The target is a response regulator receiver protein from Cyanophyceae. The site lies where a loop runs into a helix, and the binder is a nanobody.

Target sequence: MSLTLVGTVLIVEDSPSELELMSHYLKESGYNVIKTSGAKEALEQAILQNPDAIVTDVVMPGMSGFELCRSLKKNPATQKLPIVICSSKNLEIDRLWAMKQGADVYITKPYTREQLLRAIKSVVI

Starting nanobody: EVQLVESGGGLVQPGGSLTLSCAASGSIFGGKQMAWYRQAPGKKRELVAGIKQDGSTAYMDSVKGRFTISRDNAKNSVYLQMNSLRAEDTAVYYCAADPNEDRNILYWGQGTLVTVSS

Numbering is sequential along each chain and follows no antibody scheme. Every structure and outcome here is a computed prediction, untested by experiment.

At the outset, binder Q33 in CDR1, several CDR2 residues, and framework L47 and M60 cover a hydrophobic helical patch, target I93, L96 and W97. Target D94 and K100 add charge nearby, and CDR3 meets the target's S88 to L91 loop. Each variant carries substitutions in the incumbent, the best binder so far, and is compared with it.

## Variant 1

Summary for D to N at position 98 with N to V at position 104: a predicted setback. The first substitution removes a negative charge near target D94, which seems favorable. However, binder N104 hydrogen-bonds to the backbone of target S88 and N90, which a valine side chain cannot do. The variant has no reliable pose, so that explanation is only an inference.

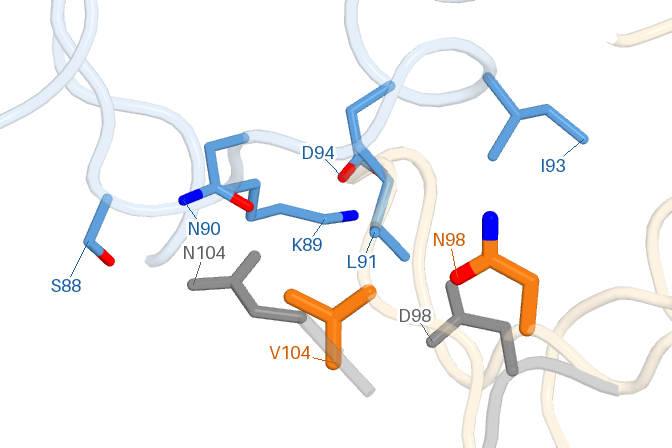
Binder V104 and N98 laid onto the earlier pose near target S88, N90 and D94, with old side chains gray, new ones orange and target residues blue. Only one of the repeated predictions is pictured each time, with dashes for its possible hydrogen bonds; a bond that most other predictions lack is treated as absent in the text.

## Variant 2

Changing G to Y at position 50, A to V at position 58 and L to M at position 106 makes predicted binding weaker. Binder G50 grazes target I93 and W97, while A58 rests on target L96 and W97, and L106 on target L91. Tyrosine may crowd the helix, but the new complex is too uncertain to tell.

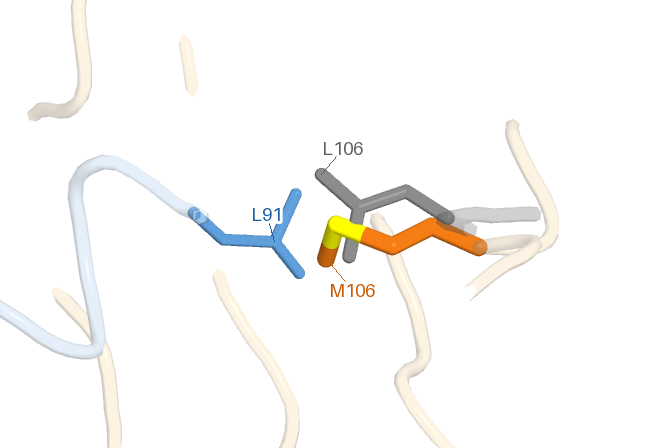
Binder M106 laid onto the earlier pose beside target L91.

## Variant 3

With R to A at position 103, N to W at position 104 and L to W at position 106, the binder is predicted to associate less readily. Binder R103 has no steady contact to lose, but N104 and L106 both sit against the target loop. Two tryptophans may be too bulky there, though no dependable pose emerges.

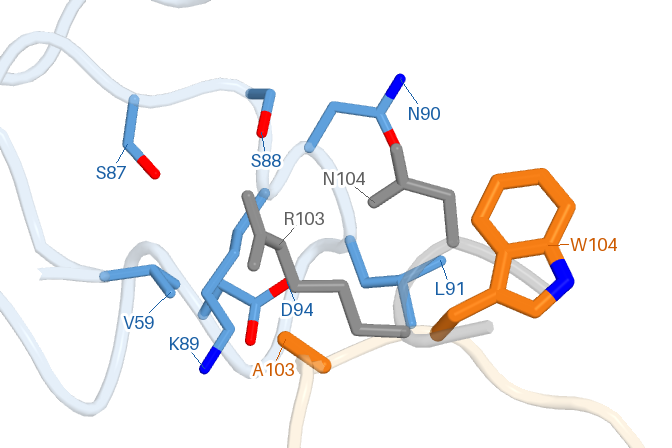
Binder W104 and A103 laid onto the earlier pose near target V59 and S87 to L91.

## Variant 4

Summary for Q to E at position 33, S to L at position 56 and N to W at position 104: a computed setback. Binder Q33 hydrogen-bonds to target W97, and S56 lies against the same residue. The variant cannot be placed with confidence, although losing the hydrogen bonds of binder N104 is again a plausible cost.

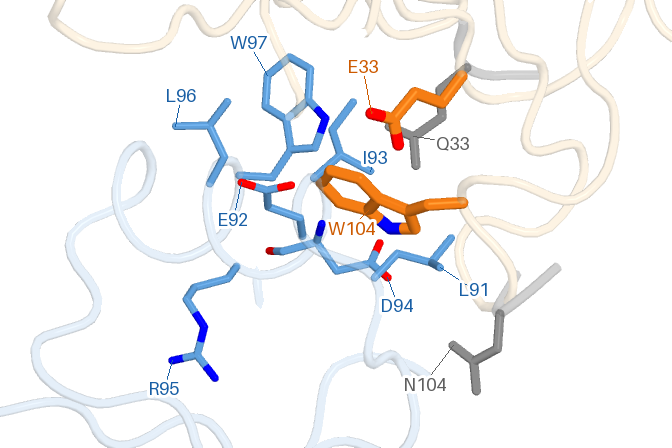
Binder W104 and E33 laid onto the earlier pose, with target L91 to W97.

## Variant 5

Substituting N to T at position 104 and L to F at position 106 weakens modelled binding. Threonine is polar but shorter than asparagine, so it may not reach the target backbone. Without a trustworthy pose, the fit of phenylalanine against target L91 is unknown. The starting design remains the incumbent.

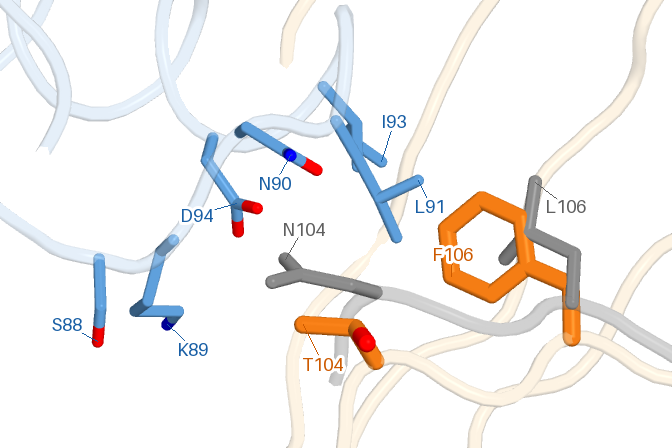
Binder T104 and F106 laid onto the earlier pose near target S88 to L91 and I93.

## Variant 6

With Q to E at position 33, D to R at position 98 and N to F at position 100, the binder is expected to associate more readily. Binder R98 turns a repulsion from target D94 into a salt bridge and leans on target L91, though it nears the positive target K89. Binder E33 keeps the hydrogen bond to target W97 but brings its own negative charge near D94. Position 100 makes no steady contact before or after. The charge reversal is a plausible cause but is not isolated, and all three substitutions carry forward.

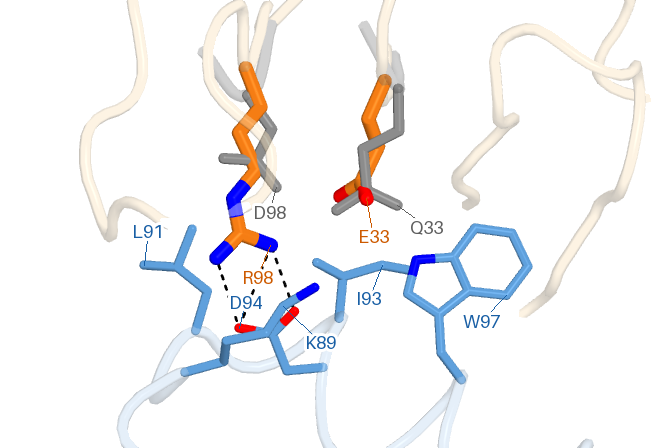
Binder E33 and R98 with target K89, L91, D94 and W97.

## Variant 7

Summary for T to D at position 57 with N to T at position 104: a predicted setback. Binder D57 keeps a backbone hydrogen bond to target K100 and adds a salt bridge. Meanwhile, binder T104 gives up the hydrogen bonds and packing along the target loop, only brushing L91, and binder R98 loses its packing there. These losses appear to outweigh the new charge pair.

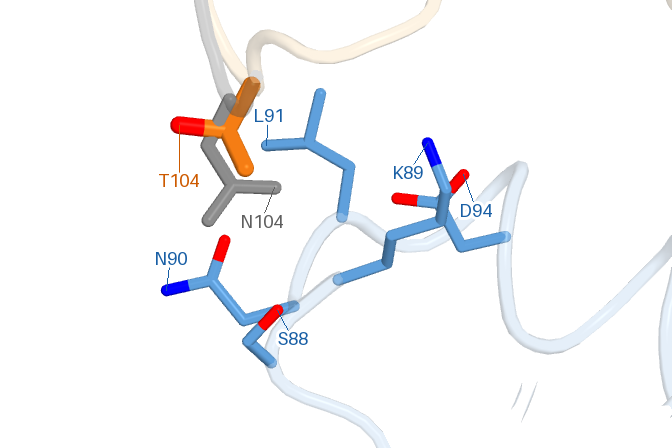
Binder T104 with target S88 to L91 and D94.

## Variant 8

Changing S to D at position 56 and R to S at position 103 makes predicted binding stronger. Binder S56 only skims target W97 in the incumbent, whereas D56 forms a salt bridge with target K100. Binder S103 lightly touches target L91. Target K89 gains a salt bridge with binder D102 while losing contacts with binder E101 and N104, and binder R98 stops packing against target L91. Better pairing with the two lysines may explain the gain. Both substitutions are kept.

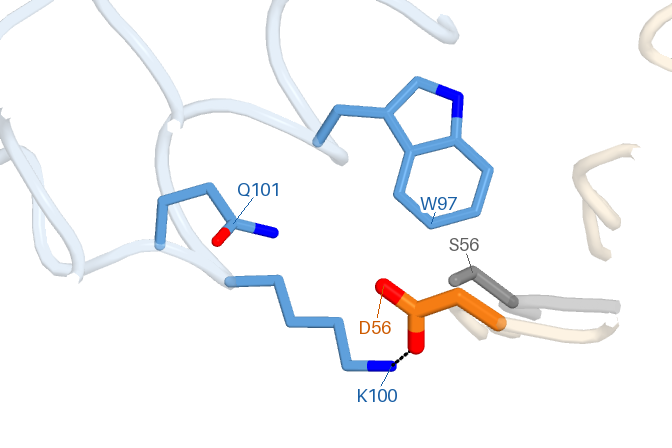
Binder D56 with target W97, K100 and Q101.

## Variant 9

With G to Y at position 50, K to W at position 52 and R to Q at position 98, the binder is predicted to associate far less readily. Neutral glutamine cannot keep the salt bridge to target D94, and two large rings beside target W97 may overfill the space. Both ideas are tentative, since no credible pose is found.

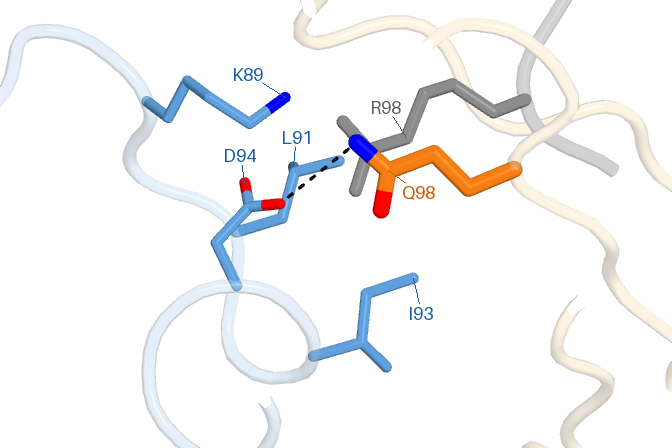
Binder Q98 with target K89, L91, I93 and D94.

## Variant 10

Summary for E to D at position 33, I to Y at position 51 and Y to W at position 59: a modelled setback. Binder D33 loses the hydrogen bond to target W97, probably because aspartate is one carbon shorter. The larger residues at binder positions 51 and 59 still hardly reach the target, and binder L47 loses a backbone hydrogen bond to target E92.

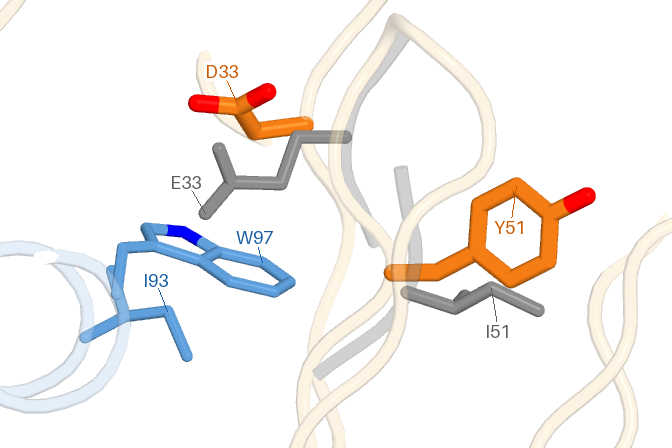
Binder D33 and Y51 with target I93 and W97.

## Variant 11

Substituting T to I at position 57, R to P at position 98 and L to F at position 106 makes computed binding much weaker. The old residues contact target K100, D94 and L91, respectively, and the new arrangement is unresolved. Proline cannot form the salt bridge with D94, and its ring may also distort the CDR3 backbone.

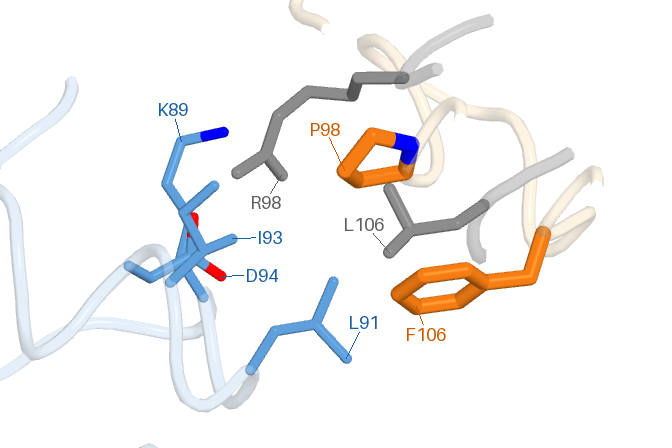
Binder P98 and F106 with target K89, L91, I93 and D94.

## Variant 12

With E to L at position 33, A to V at position 58 and R to K at position 98, the binder is expected to associate less readily. Binder L33 and V58 add packing on the helix, and K98 retains the salt bridge to target D94. However, the hydrogen bond to target W97 disappears, and binder L47 lets go of target E92. Extra packing may not repay the lost polar contacts.

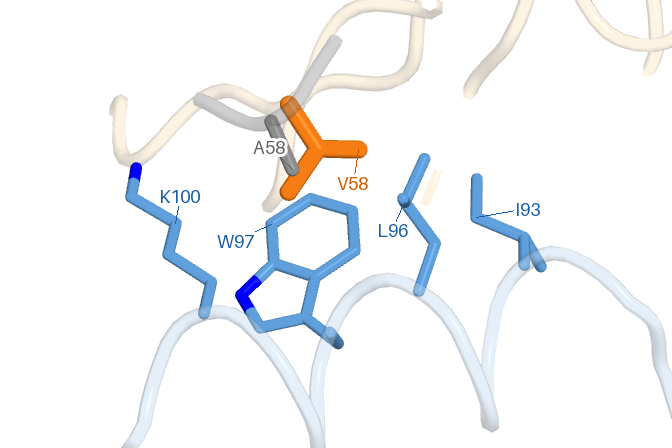
Binder V58 with target I93, L96, W97 and K100.

## Variant 13

Summary for K to M at position 52, A to L at position 58 and L to F at position 106: a predicted improvement. Each residue keeps its partners and gains more. Binder M52 adds target F66, L58 adds target I93 and K100, and F106 adds target I93. Binder D56 also gains packing on target W97 and a hydrogen bond to target Q101, although binder L47 leaves target E92 and L96.

Broader hydrophobic coverage probably helps, and all three substitutions enter the incumbent. F106 also appears in variants 5 and 11, a reminder that a losing combination does not condemn each member.

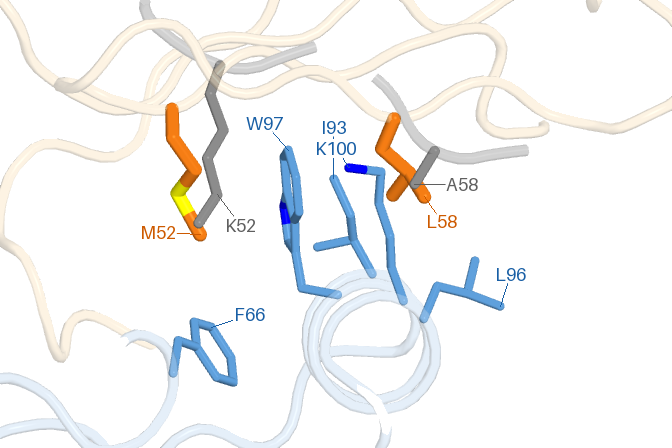
Binder L58 and M52 with target F66, I93, L96, W97 and K100.

## Variant 14

Changing D to E at position 54, E to S at position 101 and N to Q at position 104 weakens predicted binding. Binder position 54 loses its salt bridge to target R70, position 101 its hold on target V59 and K89, and position 104 its hydrogen bonds to the loop. Binder M52 and D56 shed contacts too. Two of these substitutions merely add a carbon, suggesting that length matters alongside chemistry.

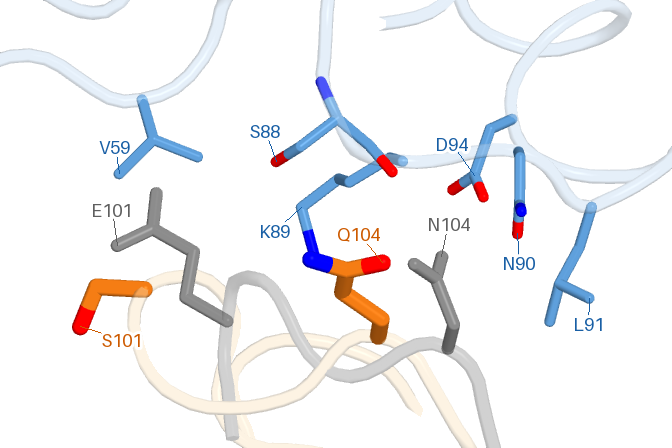
Binder Q104 and S101 with target V59 and S88 to L91.

## Variant 15

With E to F at position 101 and N to V at position 104, the binder is predicted to associate less readily. Binder F101 extends its packing from target V59 to target V58, S64 and F66. Binder V104, however, only grazes the loop, and its missing hydrogen bonds may cost more than the ring gains.

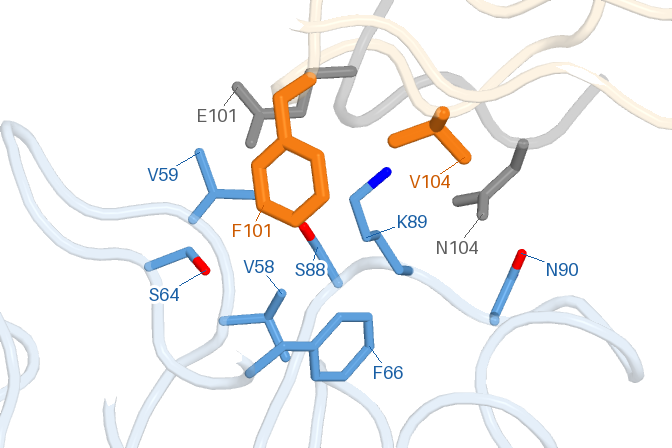
Binder F101 and V104 with target V58, V59, F66 and S88 to N90.

## Variant 16

Summary for M to I at position 52, D to Q at position 102 and N to W at position 104: a large predicted setback. Binder I52 loses target F66, and W104 lies against target S88 and K89 without hydrogen bonds. Binder L58 and M60 also lose some helix packing. Binder Q102 gains contact with target V59 and a hydrogen bond to the backbone of target M60, apparently too little to compensate.

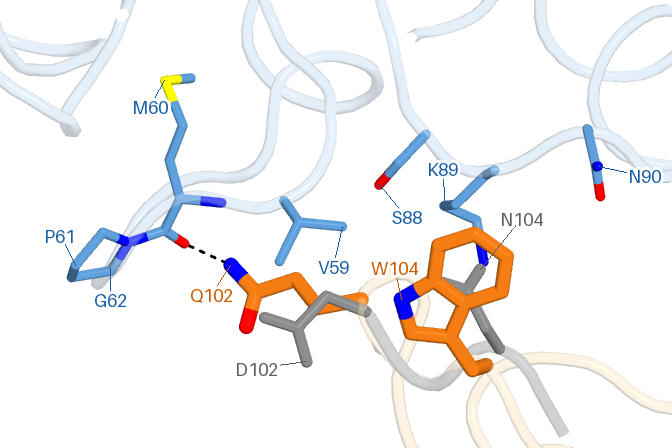
Binder W104 and Q102 near target V59, M60 and S88 to N90, with the old binder laid onto the new pose.

## Variant 17

Substituting E to W at position 101 and F to I at position 106 makes modelled binding weaker. Binder W101 spreads over target V58, V59, F66 and K89, while I106 keeps target L91 but loses target I93. Other contacts are gained as well, so the contacts do not readily explain this result.

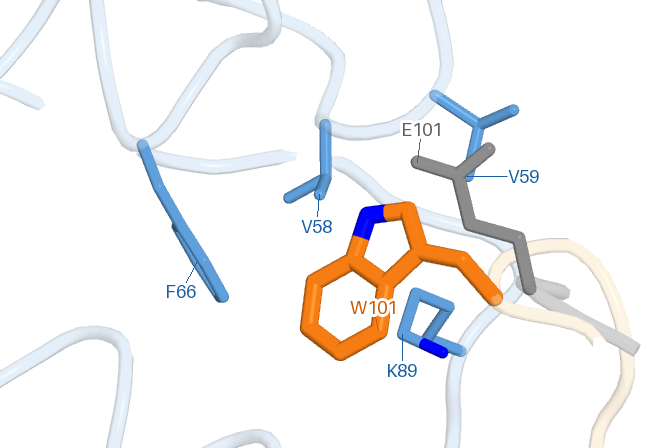
Binder W101 with target V58, V59, F66 and K89.

## What the target favors

The best design is variant 13, which includes the substitutions of variants 6 and 8. It is predicted to bind far better than the start, with moderate confidence in its interface.

Final nanobody: EVQLVESGGGLVQPGGSLTLSCAASGSIFGGKEMAWYRQAPGKKRELVAGIMQDGDTLYMDSVKGRFTISRDNAKNSVYLQMNSLRAEDTAVYYCAARPFEDSNIFYWGQGTLVTVSS

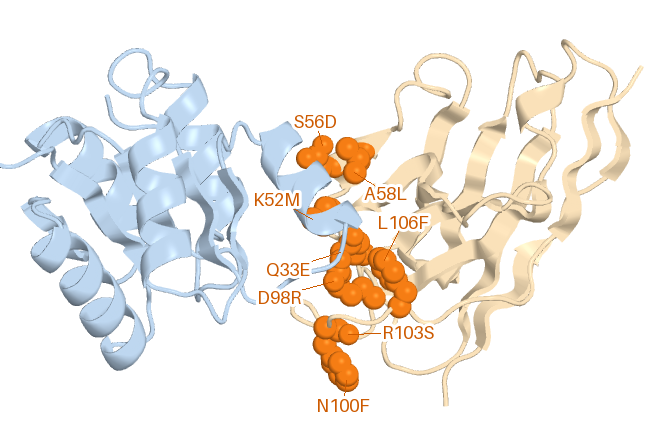
The final complex, with the target pale blue, the binder pale orange and side chains that differ from the start as orange spheres.

The predictions favor a hydrophobic center with matched charges around it, although no substitution is tested alone. Binder M52, L58 and F106 supply sizeable nonpolar side chains to cover target F66, L91, I93, L96 and W97, supported by framework L47 and M60. Aspartates at binder positions 54 and 56 suit target R70 and K100, and arginine at position 98 suits target D94.

Hydrogen bonds appear to need the proper reach, with binder E33 meeting target W97 and binder N104 meeting the backbone of target S88 and N90. Every variant that replaces N104 fares worse. The predictions also argue against combinations that put tyrosine at binder position 50, shorten position 33 or make it nonpolar, remove the positive charge at 98, or swap glutamate for an aromatic ring at 101.